The starting design was a 68-residue helical minibinder, modelled with its second and third helices lying against the small subunit of ethanolamine ammonia-lyase from Hyphomicrobiales.

Target sequence: MSDPYADPWVFLREKTPARIALGRCGDGLPTARLLEFQRDHARARDAVHAALDSEKLCSELDPLKPIIVQSQARDRALYLQRPDLGRRLDEASREKLREGFYDISLVLADGLSALAVQSQAARLGALIEKRLPLRFAPPVIALQARVALGDEIASALGARLVIVLIGERPGLSAADSLGAYITFAPVPGKTTDAQRNCISNIRPGGLSLEEAARRIGAIASYALHLQGTGTMLKEDAALNALAPPEAMKER

Starting binder sequence: HREELERRFEEILDELERSRSAGDLDEVAEEFARFVKEAEERGLSDEAIERMIERYQRVADRVWRALL

Every structure and binding outcome described here was computed, and none was measured.

The binder's second helix followed a target helix bearing L34, F37, Q38, H41 and R45. Binder F32 and Y56 both met target F37, while binder E30, E50 and R65 formed salt bridges with target R45, R33 and E168, respectively. Near the end of the chain, binder W64 rested on target L112 and R169, and binder L67 and L68 made backbone hydrogen bonds to target R146 and V147. Each round altered the best design so far, called the parent.

## Round 1: F32N/L67R

The double change F32N/L67R was strongly disfavored by the calculation. In the parent, F32 lay against target F37 and the backbone of L67 bonded to target R146, but the variant could not be placed reliably. Losing an aromatic contact or bringing a positive charge near target R146 could each have been responsible.

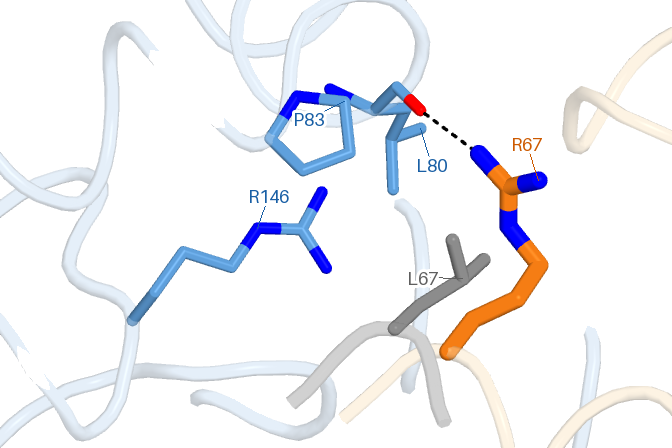
L67R beside target L80, P83 and R146, with the old side chain in gray, the new one in orange and target residues in blue. Each close-up shows one of several predicted models, with close polar atoms joined by dashes; the discussion ignores those that don't recur across predictions.

## Round 2: Q57D/R65I

Q57D/R65I was predicted to be deleterious. Binder Q57 had touched target L172, and binder R65 had paired with target E168. Aspartate has less reach than glutamine, and isoleucine cannot form a salt bridge, but no dependable model of the complex emerged to show what either did.

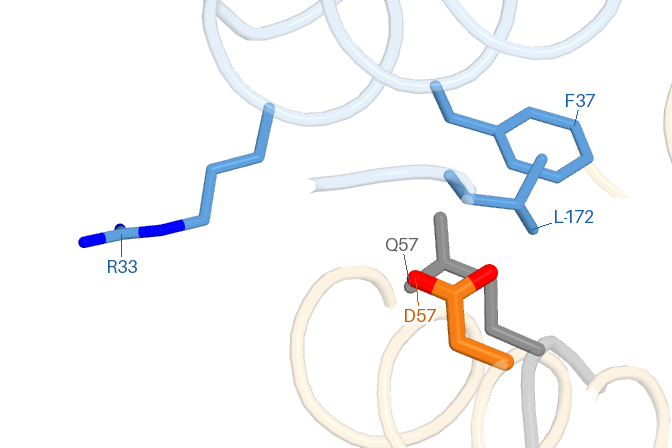
Q57D with target R33, F37 and L172.

## Round 3: F32Y/I49R

The calculation strongly disfavored F32Y/I49R. Both positions had made nonpolar contacts, binder F32 with target F37 and binder I49 with target P30, and the variant's binding mode was uncertain. A hydroxyl or a charge may have been costly to bury here, though their effects could not be separated. The starting design remained the parent.

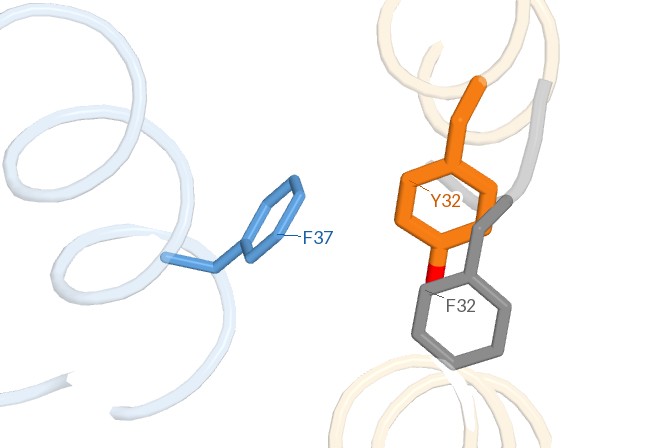
F32Y next to target F37.

## Round 4: G23V/D46E

G23V/D46E was predicted to be beneficial, and both changes were carried forward. Glycine had made no lasting contact, whereas binder V23 reached target Q81. Binder D46 had touched target P30, but the glutamate found no regular partner, and the bridge from binder R65 to target E168 also disappeared. The added valine surface may explain the gain, although glutamate also suits a helix better than aspartate.

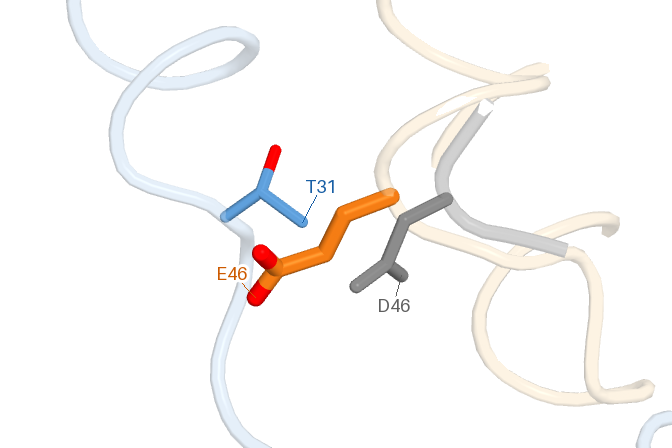
D46E near target T31, with the old binder superimposed on the new pose.

## Round 5: R20W/Y56F

Together, R20W/Y56F were disfavored by the calculation. Binder W20 settled against target P83, which arginine had only grazed, and binder F56 kept target F37 while adding L172. However, the binder shifted, separating its V23 from target Q81 and its L68 from target E168. The local gains may have been outweighed by these losses elsewhere.

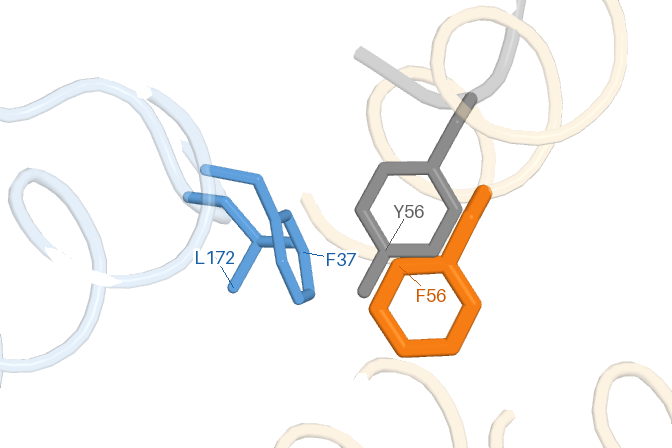
Y56F with target F37 and L172.

## Round 6: L68Y

The single change L68Y was predicted to be deleterious. Leucine had nestled among target L112, I166, E168 and Y181, its backbone bonded to that of target V147. Tyrosine kept target L112 and E168 and bonded to the backbone of target R169, but gave up the rest. The larger ring probably drew the binder's terminus out of its backbone pairing.

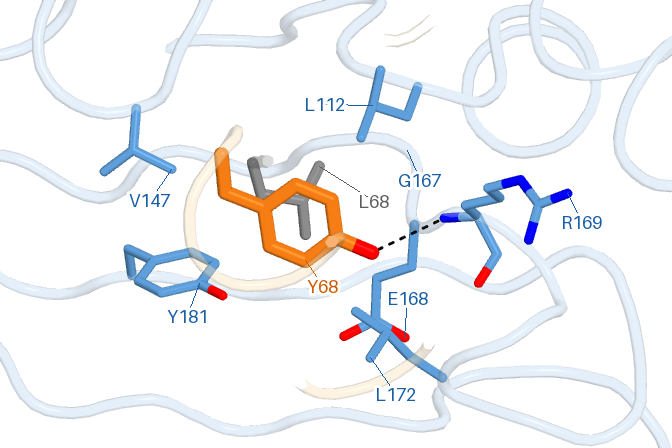
L68Y among target L112, V147, E168, R169 and Y181.

## Round 7: A33T

A33T was predicted to be neutral and was not retained. Alanine had sat just within reach of target L34, F37 and Q38, and threonine made firmer contact with Q38 alone. This small, partly polar addition apparently offered too little to matter.

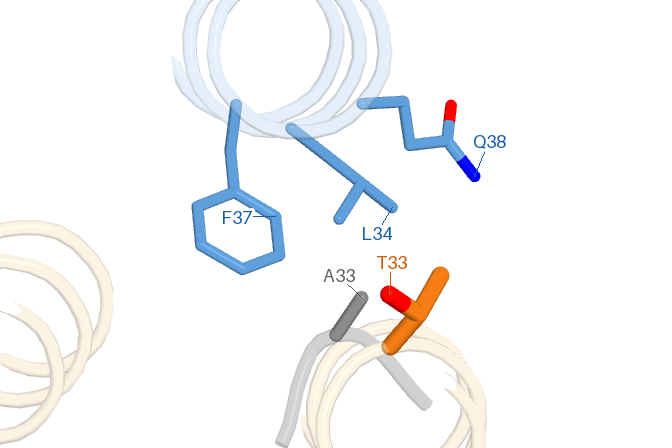
A33T facing target L34, F37 and Q38.

## Round 8: V23W

The calculation disfavored V23W. Valine had rested on target Q81, whereas tryptophan merely brushed target L80. The salt bridge from binder R65 to target E168 returned without rescuing the design. A compact side chain seemed to fit this spot better than a broad indole ring.

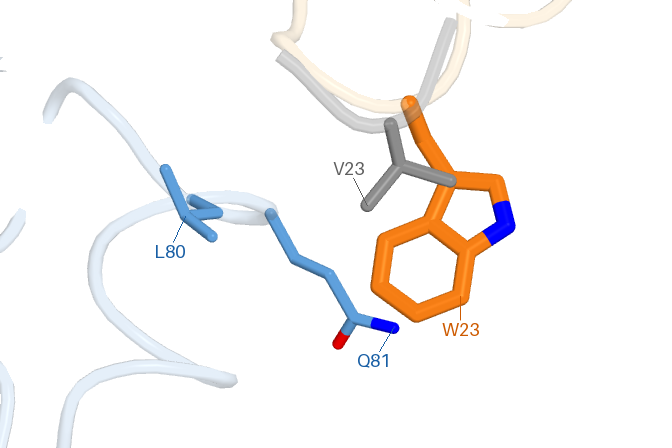
V23W near target L80 and Q81.

## Round 9: D26F

D26F was favored by the calculation and entered the parent. Aspartate had contacted target H41 and R45, forming a salt bridge with the latter. Phenylalanine gave up that charge pair but kept both neighbors and extended to target A44 and V48. Covering this nonpolar patch was probably worth more than the salt bridge.

Elsewhere, binder V23 gained target L80, binder E30 met target H41, and binder D61 paired with target R169, while binder E40 lost its packing against target T31.

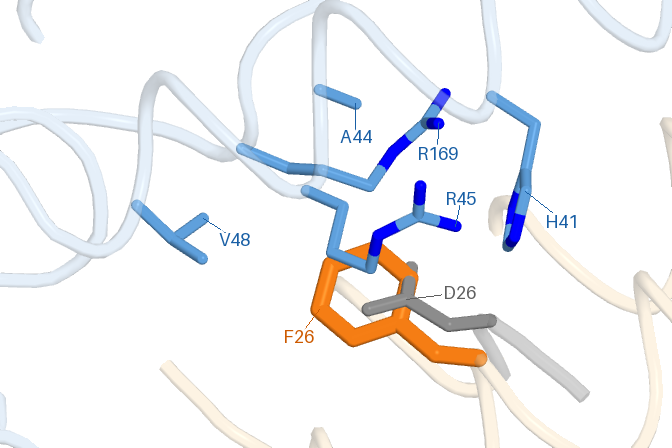
D26F with target H41, A44, R45 and V48.

## Round 10: A33I

A33I was predicted to be beneficial and was kept. In this parent alanine touched target F37, whereas isoleucine spanned target F37, Q38 and H41. The gain came despite loss of the salt bridge between binder E50 and target R33. Isoleucine branches like the threonine of round 7 but is larger and wholly nonpolar, which probably let it fill the space between the helices more fully.

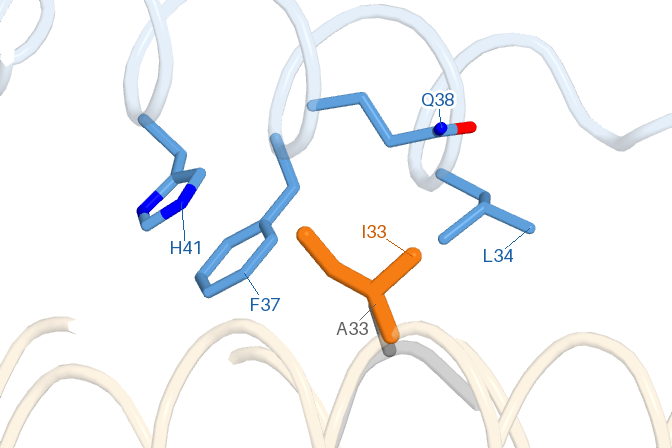
A33I against target L34, F37, Q38 and H41.

## Round 11: A66Y

The calculation was indifferent to A66Y, so the parent stood. Alanine and tyrosine alike only skimmed target R87, although binder I53 picked up a contact with target F37. Binder position 66 appeared too peripheral for extra bulk to help.

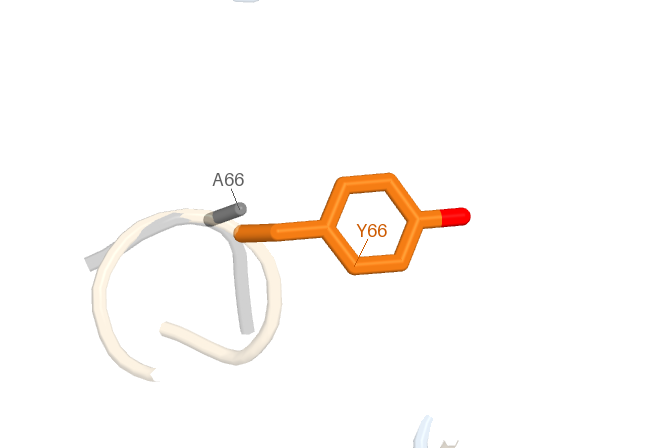
A66Y, with no target residue near enough to be drawn.

## Round 12: L67I

L67I was predicted to be neutral, and leucine stayed. Isoleucine lost the contact with target P83 but preserved the backbone hydrogen bond to target R146. This suggested that the main chain mattered more here than the exact shape of the aliphatic side chain.

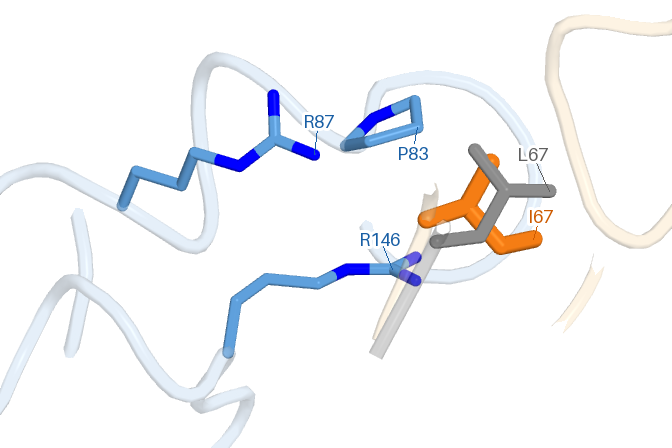
L67I with target P83, R87 and R146.

## Round 13: L68Q

L68Q was neither favored nor disfavored by the calculation and was not adopted. The binder shifted, and glutamine lost leucine's contacts with target L112, I166, E168 and Y181, yet the backbone bond to target V147 survived. Tyrosine had lost that bond in round 6 and fared worse than its own parent, so the backbone pairing was plausibly this residue's more important contribution.

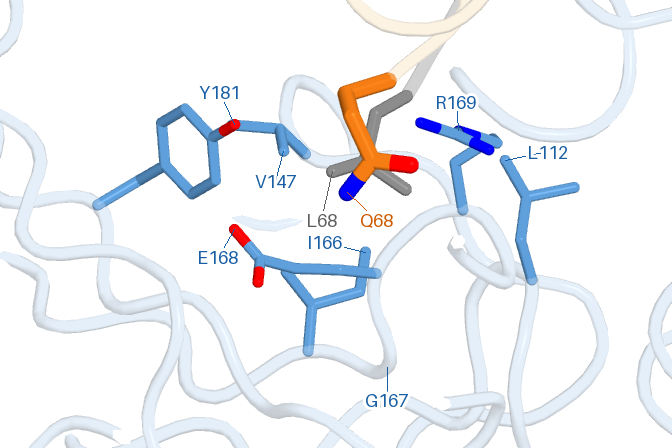
L68Q among target L112, V147, I166, E168 and Y181.

## Round 14: S21N/A60M

The calculation favored S21N/A60M, which became the new parent. Serine had touched target Q81, and asparagine kept that contact, hydrogen-bonded to the same residue's backbone and reached target P83. Binder A60 had lacked a consistent partner, whereas methionine stretched to target F37 and R169. The binder also moved, bringing its I53 against target L34 and restoring the bridge from its R65 to target E168. Either the new hydrogen bond or the added nonpolar surface could have supplied the gain.

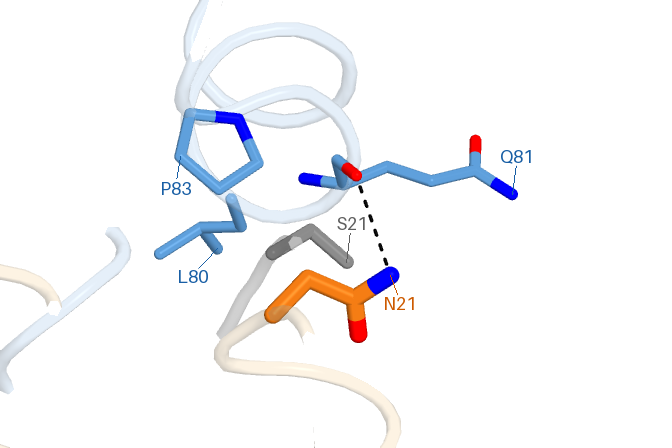
S21N beside target L80, Q81 and P83.

## Round 15: E6I/W64G

E6I/W64G was predicted to be strongly deleterious. Binder E6 had touched target W9, and isoleucine added target L12 and R13. Binder L44 and S45 also gained target L12 and P17, respectively, while binder I53 lost target L34. Binder W64 had covered target L112 and R169, but glycine scarcely reached L112. Replacing a large ring with a residue that destabilizes helices was the likelier cause, although neither change was tested alone.

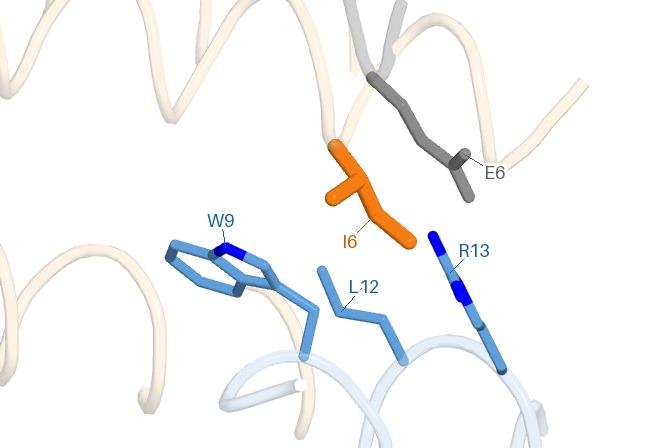
E6I with target W9, L12 and R13.

## Round 16: V36A/Q57E

V36A/Q57E was favored by the calculation, and both changes were kept. Alanine preserved valine's contact with target L34. In this parent binder Q57 hydrogen-bonded to target R33, and glutamate turned that link into a salt bridge while also lying against target F37. Binder K37 gained a hydrogen bond to target Q38, whereas binder E40 lost one to target T31 and binder R65 parted from target E168.

Charge pairing was a plausible source of the gain, but the alanine may have contributed. The aspartate of round 2 carried the same charge, though on a shorter side chain, in another parent and with a different accompanying change.

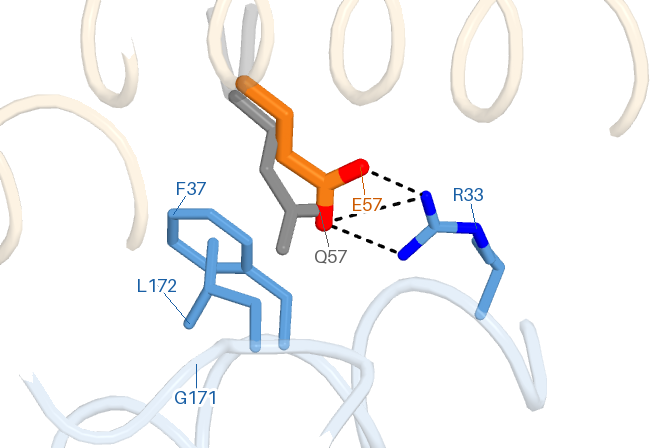
Q57E with target R33, F37, G171 and L172.

## Round 17: M60K

M60K was predicted to be deleterious, and methionine was retained. It had lain along target R169, whereas lysine held no persistent contact and the binder moved. The two side chains are similar in length, so the likely difficulty was a positive charge close to the target's arginine.

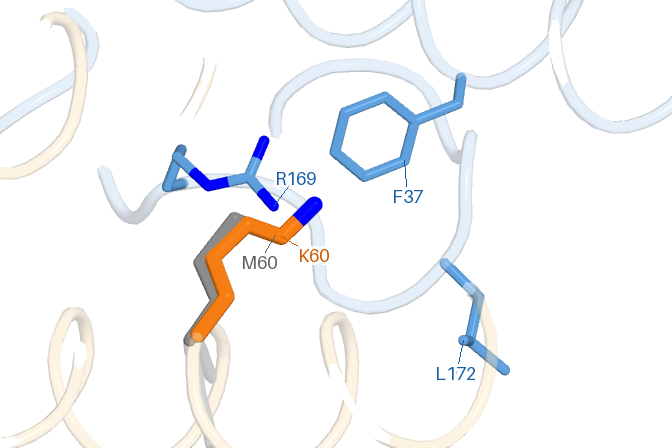
M60K near target F37, R169 and L172.

## The final design and what the target wants

The best design came from round 16 and carried S21N/G23V/D26F/A33I/V36A/D46E/Q57E/A60M. The calculation strongly favored it over the start, and its interface was predicted with confidence.

Final binder sequence: HREELERRFEEILDELERSRNAVDLFEVAEEFIRFAKEAEERGLSEEAIERMIERYERVMDRVWRALL

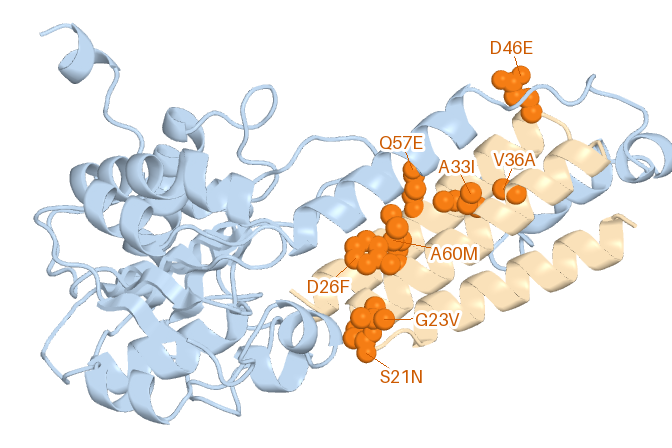
The whole final complex, with the target in pale blue, the binder in pale orange and side chains that differ from the start as orange spheres.

The predictions favored nonpolar coverage of the target helix from L34 to V48. The clearest evidence was for an aromatic ring at binder position 26 and a sizeable aliphatic side chain at 33. Binder F32, I53 and Y56 joined I33 around target F37, while binder M60 and W64 lay against target R169, with W64 also covering target L112.

Around this core, the favored design set glutamates at binder positions 30 and 57 against target R45 and R33. It met the target's L80 to P83 stretch with asparagine at 21 and a compact valine at 23, although these two, like E57, arrived in paired changes. At binder positions 67 and 68, backbone hydrogen bonds to target R146 and V147 appeared to matter more than side-chain packing.

The predictions argued against tryptophan at binder position 23, tyrosine at 68 and lysine at 60. Less directly, because the evidence came from paired changes, they also argued against making binder F32 more polar or removing the W64 ring. Added bulk was favored where it reached nearby target surface while leaving the main contacts in place.